# Recognition along two strands of a putative Hsp20

An aspartate stands out at the binding site of this putative Hsp20 from Halobacteriales, placing a negative charge in a loop beside two largely uncharged strands. The designed partner is a 66-residue minibinder.

Target sequence: MSSSVGESVLKRVLDGVGRFAGRAQERRPLATDLLESDDAYLVVFDAPDASAGDVQVRFSERSVHVRIDRTREHREGFEMRFPGRGLSLDGSVTLPAEATVDPDTASASLTTEGTLEVELPKVEDPDDGPIRISTDEGETADDETAEDTSVETDEKTTDDVDEF

Starting binder: LLRTTFRPRPDGERERVRDAEGREYLLMRAEIVELYEDGTYDVGPGVMARDLETNEYFFSLRPYPR

Predicted starting complex, target first:
């Protein structure tokens, strides 16, 4: 005397609750830690069930942003009844106002335990003239201006190779 | 596979490129390293891009296929 209608309703309720839970997870920012050493900032994100191909990192305006677009693993012989895990996850951290970092040298690591670390080295002290490269004499002929930060960027664009 | 790491290349070349809408980017070459449980690793090419209008930097950890 069991009702197949009751089973069908139960399946729809479970599926609906599952989708709601998944969307709720997607609205929560990934948990993060911010750490600092003498030489760098380290940002740690929870990255549950992420593969390297799922992860994108961005940096702008002193903020690190991470996006994870993951997929569910297919399980042969199993039927999904409660799809409760979110698939598109985000997190961000804004560095302290005093942070001065060099994003060109950033690195990141993803472990199989689901941790993503983004390291942002601090800017070297470029105004410290004792490094032989100081303008101590090579260019003093230009100007006595104290703003001798004319470290020439040798961005002579040799060729624009379109490799996107 | 234990860890995937994106890291800058010490001698990284920089290339200025333009997309179809005319937006300019600076590409900076990098490496993607995959470390395995037995201590071996593979190194593949990576790239970081800087949007020259917004000054946003971005990259992914996807290793290039061989």
């Amino acid at each position: 005397m069991s009702s197949s209608v009751g089973e069908s309703v139960l399946k729809r309720v479970l599926d609906g609750v599952g989708r709601f839970a998944g969307r709720a997870q997607e609205r929560r920012p990934l948990a993060t830690d911010l750490l600092e050493s003498d030489d760098a900032y380290l940002v740690v994100f929870d990255a549950p069930d992420a593969s390297a191909g799922d992860v994108q990192v961005r940096f702008s305006e002193r903020s690190v942003h991470v996006r994870i677009d993951r997929t569910r693993e297919h399980r042969e012989g199993f039927e999904m009844r409660f799809p409760g895990r979110g698939l598109s996850l985000d997190g961000s951290v804004t560095l302290p106002a005093e942070a001065t970092v060099d994003p060109d040298t950033a690195s990141a690591s993803l472990t199989t335990e689901g941790t993503l670390e983004v390291e942002l080295p601090k800017v070297e002290d470029p105004d410290d003239g004792p490094i032989r490269i100081s303008t101590d004499e090579g260019e003093t002929a230009d100007d006595e201006t104290a703003e001798d930060t004319s470290v020439e960027t040798d961005e002579k664009t040799t060729d624009d190779v379109d490799e996107f | 596979l234990l860890r995937t790491t994106f890291r800058p290349r010490p001698d990284g070349e920089r290339e200025r490129v333009r997309d179809a809408e005319g937006r300019e980017y600076l590409l900076m070459r990098a490496e993607i390293v995959e470390l395995y449980e037995d201590g071996t690793y593979d190194v593949g090419p990576g790239v970081m891009a800087r949007d020259l209008e917004t000054n946003e930097y971005f990259f992914s950890l996807r290793p290039y296929p061989r």

The aspartate is the target's D104, which forms a salt bridge with the binder's R14. The binder's first strand pairs through backbone hydrogen bonds with target A108, L110 and T112, and its fifth strand with target V57 and F59. In the following loop, binder L61 and R62 reach the target's short helix at A52 and G53.

All structures and binding changes here are computed, and none is measured in the laboratory. Each mutant is built on the running best, and all substitutions are in the binder.

## The outer faces of the paired strands

R3Q/R16M/Y25I is predicted to make the binder neither tighter nor looser than the starting design. Glutamine rests against target S109 as arginine did, suggesting that this contact needs no charge. Positions 16 and 25 make no lasting target contact, and the starting design stays.

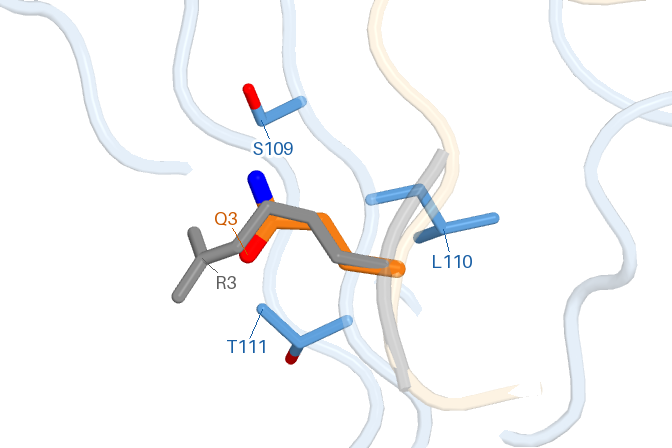
R3Q near target S109, L110 and T111, with the old binder overlaid on the new pose, the old side chain gray, the new one orange and the target blue. Here and below, any dashes link polar atoms that lie close in one sampled model; the text counts only contacts that most of the models share.

Set against the running best, R18M/L27R/F58I shows superior predicted binding and replaces it. Only position 58 touches the target: phenylalanine lay against target R58, and isoleucine also reaches Q56. Its branched side chain favors strand geometry and may suit the aliphatic stems of these polar residues. Binder P8 gains contacts with target A106 and S107, and binder Y57 a hydrogen bond to target D104. No single substitution can be credited.

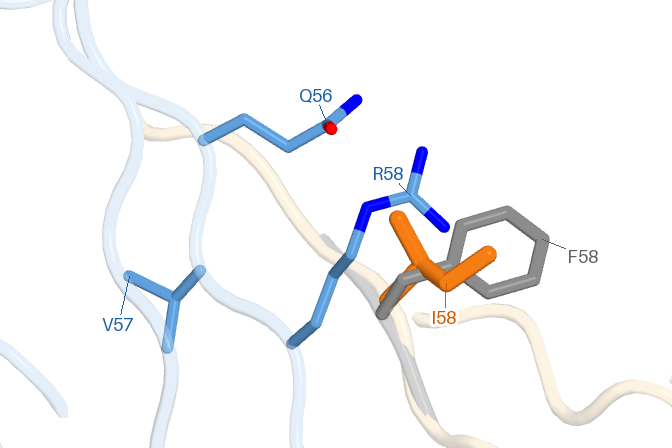
F58I beside target Q56, V57 and R58.

Given L1F/L2H, binding is expected to be unaltered. Position 1 only grazes the target with either side chain. Histidine adds packing against target T112 and retains leucine's backbone hydrogen bond to it, so this end seems undemanding. The running best is unchanged.

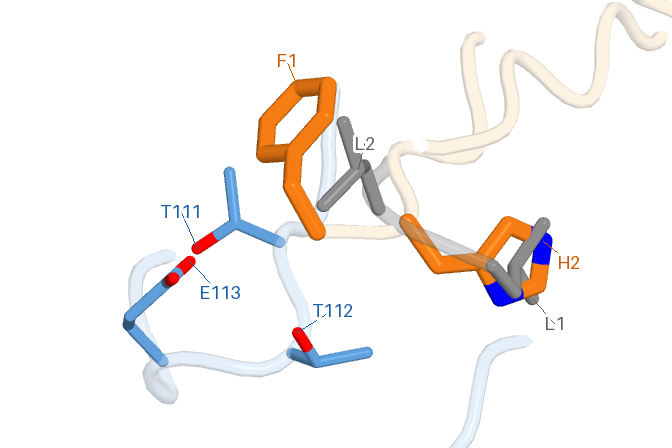
L1F and L2H near target T111, T112 and E113.

## Between the strands and around D104

The predicted effect of P8S/I58M/L61Y is strongly unfavorable for binding. Serine exchanges some of proline's packing for hydrogen bonds to the target backbone at D104 and A106, and methionine loses isoleucine's contact with target Q56. Tyrosine gives up leucine's contact with target L110 while bonding to the A108 backbone. The new polar contacts may poorly repay the lost packing, and the mutant is dropped.

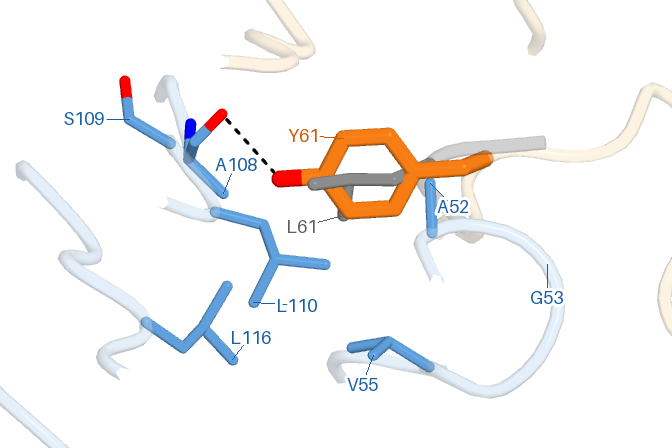
L61Y among target A52, V55, A108, L110 and their neighbors.

As modelled, R3K/Y57P impairs recognition severely and is not kept. Lysine still lies against target S109. Proline retains a backbone hydrogen bond with target F59 but loses tyrosine's packing and hydrogen bond with D104. It also fits poorly into most strands, making it the likelier cause.

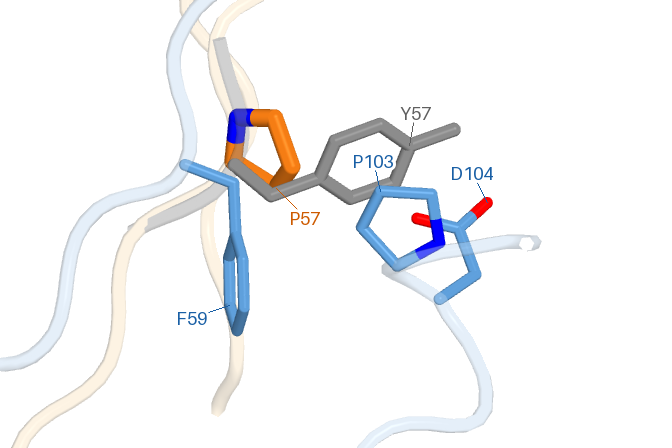
Y57P beside target F59, P103 and D104.

The E56Q/F59W/R62E mutant is expected to bind as strongly as the running best, which stays. Glutamine replaces a salt bridge to target R58 with a hydrogen bond. Tryptophan keeps phenylalanine's contact with target V57, loses A108 and reaches target F59, A106 and V118, so there appears to be room for a larger ring. Glutamate still touches target G53, without arginine's hydrogen bond.

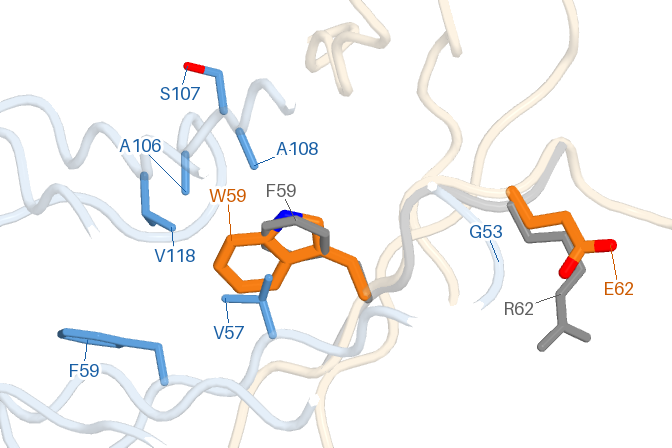
F59W and R62E with target G53, V57, F59, A106 and V118.

F6R/F59W is predicted to make a much looser binder and is set aside. Tryptophan again meets target V57, F59 and A106, and its earlier tolerance casts suspicion on F6R. Arginine preserves the backbone hydrogen bond to target A108, but nearby binder P8 loses target A106 and S107. The phenyl ring may help hold the first strand in position.

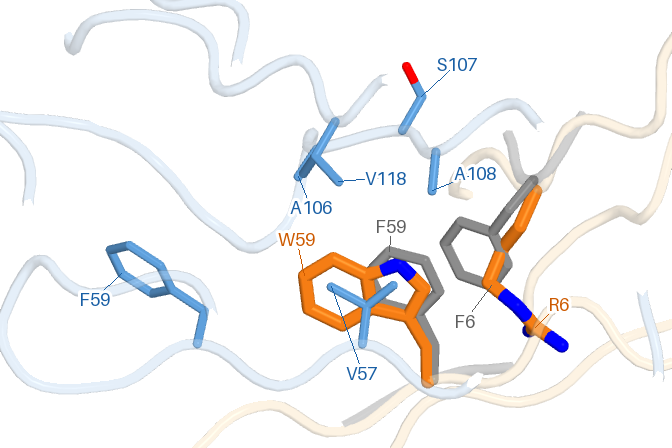
F6R and F59W with target V57, F59, A106 and A108.

Compared with the running best, Y57F/L61S/R62S has far inferior computed binding and is discarded. Neither serine holds a steady contact, whereas binder L61 touched target A52, V55 and L110, and binder R62 touched G53. Phenylalanine lacks the hydroxyl that bonded to target D104. The pose shifts, and position 57 pairs with target V57 instead of F59, as though the fifth strand has slipped after losing its supports.

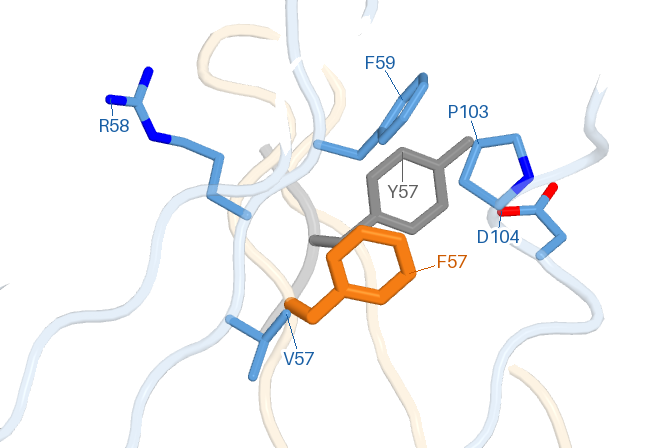
Y57F near target V57, F59, P103 and D104, with the old binder overlaid on the new pose.

## The first strand and its neighbors

With F6R/M28Q/R50K, sharply diminished binding is expected, and the mutant is abandoned. No reliable pose emerges, so its contacts cannot be read. Binder M28 only brushed target D104, and binder R50 had no stable partner. The recurrence of F6R again suggests that charge is unwelcome at position 6.

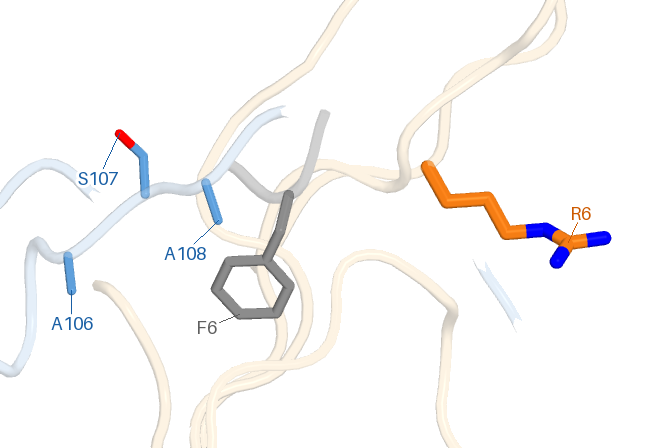
F6R near target A106, S107 and A108, with the mutant placed on the earlier design's pose.

T5P/I58M/L61A is predicted to be highly unfavorable, also lacks a trustworthy pose, and goes no further. Proline cannot supply the hydroxyl of threonine, which hydrogen-bonded to target S109, and may distort the strand. Methionine removes the branching at position 58, while alanine is probably too short to span target A52, V55 and L110. Any of these could contribute.

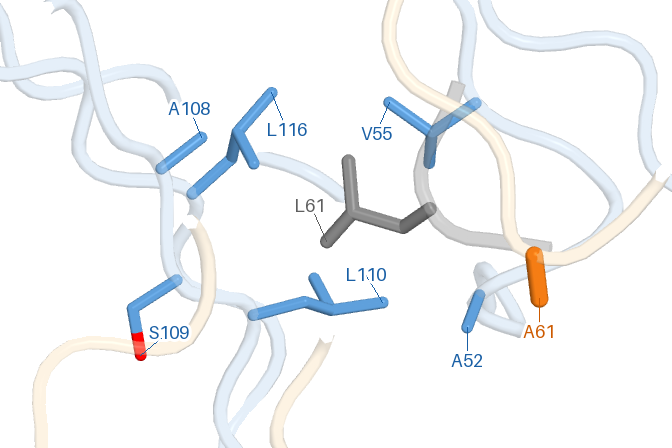
L61A near target A52, V55, A108 and L110, with the mutant placed on the earlier design's pose.

F6E/P8F greatly weakens modelled recognition, leaving the running best in place. Glutamate maintains the backbone hydrogen bond to target A108, but phenylalanine at position 8 touches only target D104, where proline covered T105, A106 and S107. Lost packing may matter, as may a charge of either sign at position 6.

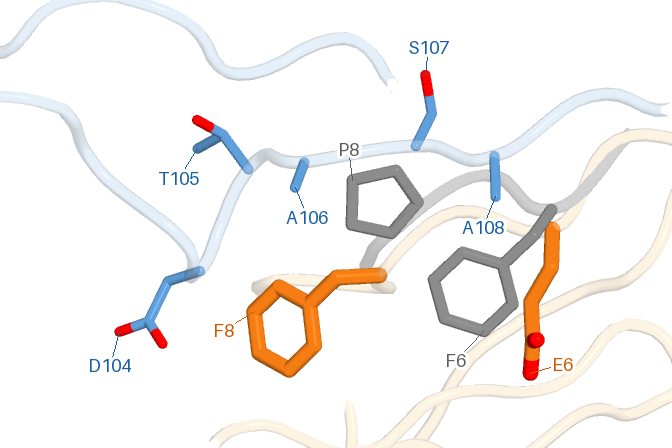
F6E and P8F along target residues D104 to A108.

## Behind the interface

The L26E/A49L mutant is predicted to bind more strongly and becomes the running best. Neither position has a steady target contact before or after. Binder P10 gains packing on target D104, while binder Y57 loses its packing there and binder L61 loses target V55. These contacts do not explain the gain, which may arise within the binder's own fold.

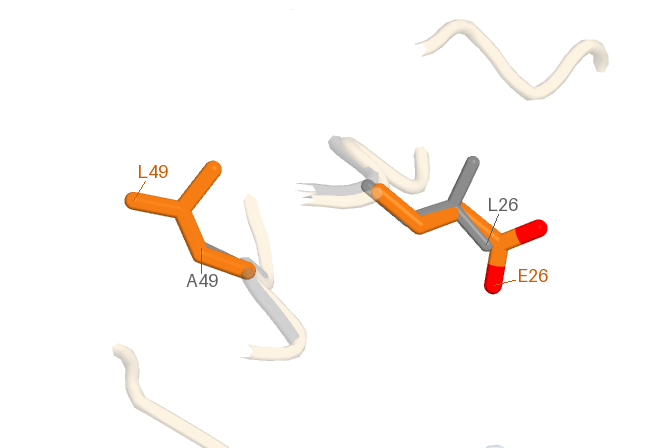
L26E and A49L, with no target residue near enough to be drawn.

## The fifth strand, its loop and the binder's tip

T4V/Y57E/R62K is expected to loosen binding and is not retained. Valine reproduces threonine's contacts with target A52 and L110, and lysine touches target G53 without arginine's hydrogen bond. Glutamate loses tyrosine's packing on target F59 and its hydrogen bond to D104. It also brings a negative charge close to that aspartate, so repulsion is a plausible cause.

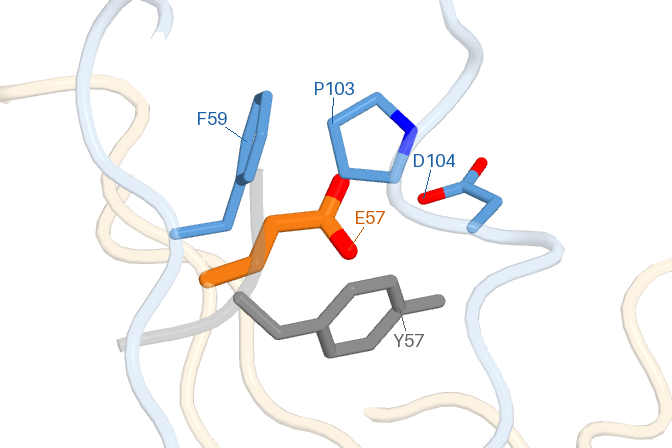
Y57E beside target F59, P103 and D104.

The predicted binding of L1N/L2P/R62H is indistinguishable from that of the running best, which stands. Position 1 remains peripheral, proline loses the backbone hydrogen bond to target T112, and histidine touches target G53 without bonding to it. Both outlying hydrogen bonds therefore seem dispensable.

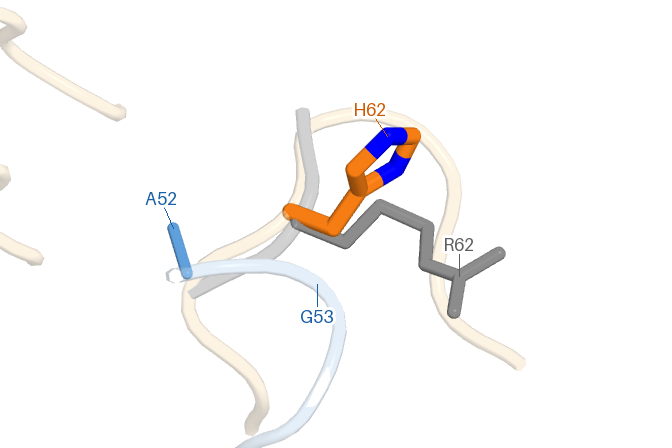
R62H beside target A52 and G53.

For L1Y/M48Y/L61Y, greatly diminished binding is expected, and the mutant is dropped. Position 1 still only skims target T112. Tyrosine at 48 replaces methionine's glancing contacts with packing on target D104 and a hydrogen bond to the P103 backbone. Tyrosine at 61 extends beyond target A52 to V55, A108 and L116, adding hydrogen bonds to the backbone, but again loses L110. Added contacts evidently need not help, and this ring may be too bulky.

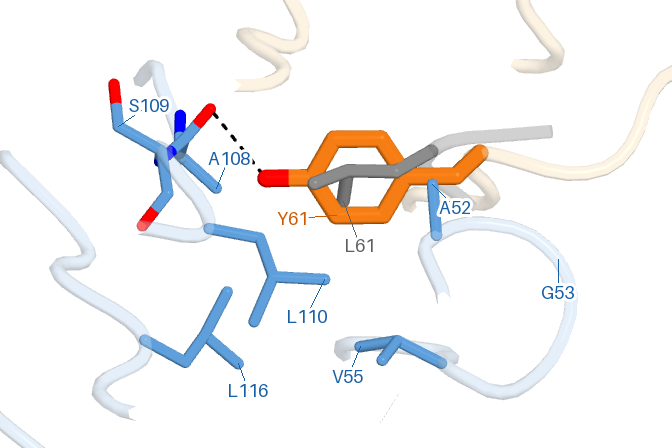
L61Y among target A52, V55, A108, S109, L110 and L116.

The computed effect of E56Y/I58Q is unfavorable, so it is not adopted. Tyrosine still lies on target R58 and S60 but cannot form glutamate's salt bridge, and glutamine loses isoleucine's contact with target Q56. Since an earlier mutant tolerated E56Q, the missing charge alone is an unlikely explanation. The loss of branched, nonpolar packing at 58 may count for more.

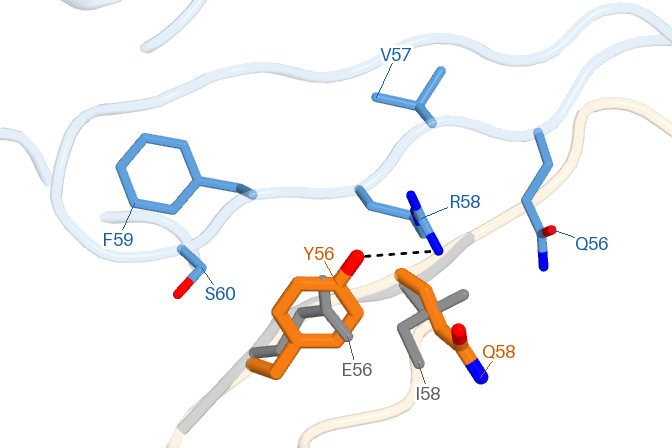
E56Y and I58Q along target residues Q56 to S60.

As modelled, F6M/R14K/R62E impairs recognition and is passed over. Lysine preserves the salt bridge to target D104, and R62E, which loses the hydrogen bond to target G53, was tolerated before. Methionine keeps the backbone bond to target A108, yet binder P8 again loses target A106 and S107. Even a flexible hydrophobic chain may be an imperfect replacement for the ring at position 6.

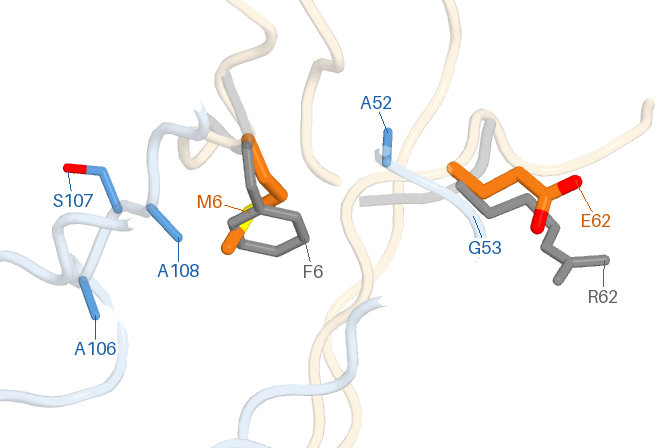
F6M and R62E with target A52, G53 and A106 to A108.

The F59Y/L61F mutant is predicted to bind less strongly and is not kept. Tyrosine retains target V57, exchanges A108 for target R58, F59 and A106, and bonds to the P103 backbone. Phenylalanine at 61 reaches target V55, A108 and L116 but loses L110, as tyrosine did there. This hints that ring bulk itself is a poor fit, although F59Y may share the blame.

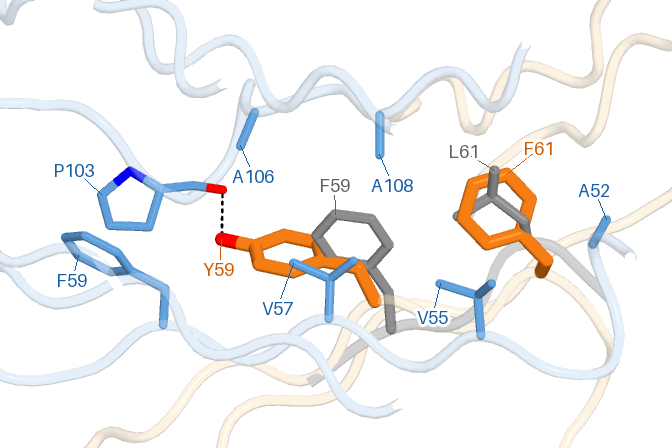
F59Y and L61F among target A52, V55, V57, F59, P103 and A108, with the old binder overlaid on the new pose.

L2Y/R3D/Y57H is expected to leave the binder neither tighter nor looser, and the running best remains. Tyrosine keeps the backbone bond to target T112, while aspartate trades arginine's contacts with target S109 for T111. Histidine loses packing on target F59 but preserves the P103 contact and the hydrogen bond to D104. Of the replacements tried at 57, it alone keeps that bond and it alone appears in a mutant with no predicted loss.

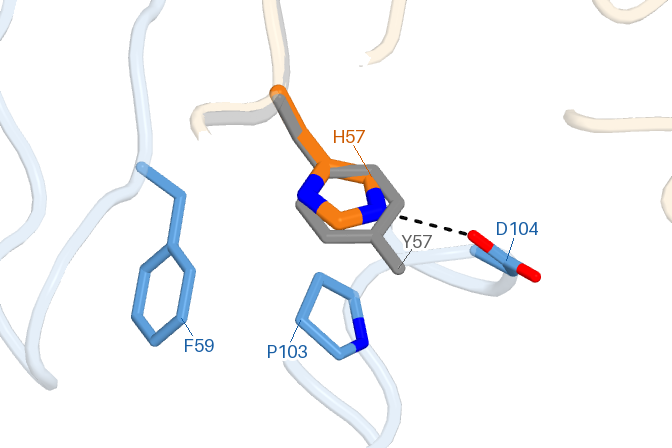
Y57H beside target F59, P103 and D104, with the old binder overlaid on the new pose.

## What the site asks of a binder

The best design overall carries R18M/L26E/L27R/A49L/F58I. Its interface is modelled with confidence, and it is predicted to bind better than the starting design.

Final binder: LLRTTFRPRPDGERERVMDAEGREYERMRAEIVELYEDGTYDVGPGVMLRDLETNEYIFSLRPYPR

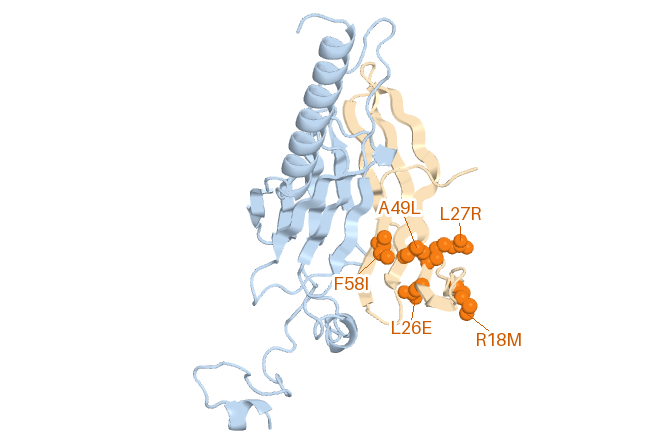
The final complex, with the target pale blue, the binder pale orange and the side chains that differ from the start as orange spheres.

The predictions favor a binder that pairs with both target strands, through positions 4 and 6 on one side and 57 and 59 on the other. Because every mutant combines substitutions, the side-chain preferences are inferences. Phenylalanine is favored at 6, with proline at 8 against target T105 to S107. Position 57 suits a ring that can hydrogen-bond to target D104, either tyrosine or histidine, with binder R14 supplying a countercharge. Isoleucine suits 58, over target Q56 and R58, and phenylalanine or tryptophan suits 59. At 61, leucine fits between target A52 and L110, and every mutant with a smaller or aromatic residue there fares worse.

Binder positions 1 to 3 and 62 appear permissive, and residues away from the interface can still improve predicted binding. The predictions argue against charge at 6, an acid at 57 facing target D104, proline at 5 or 57, and extra bulk at 61, even when it adds contacts.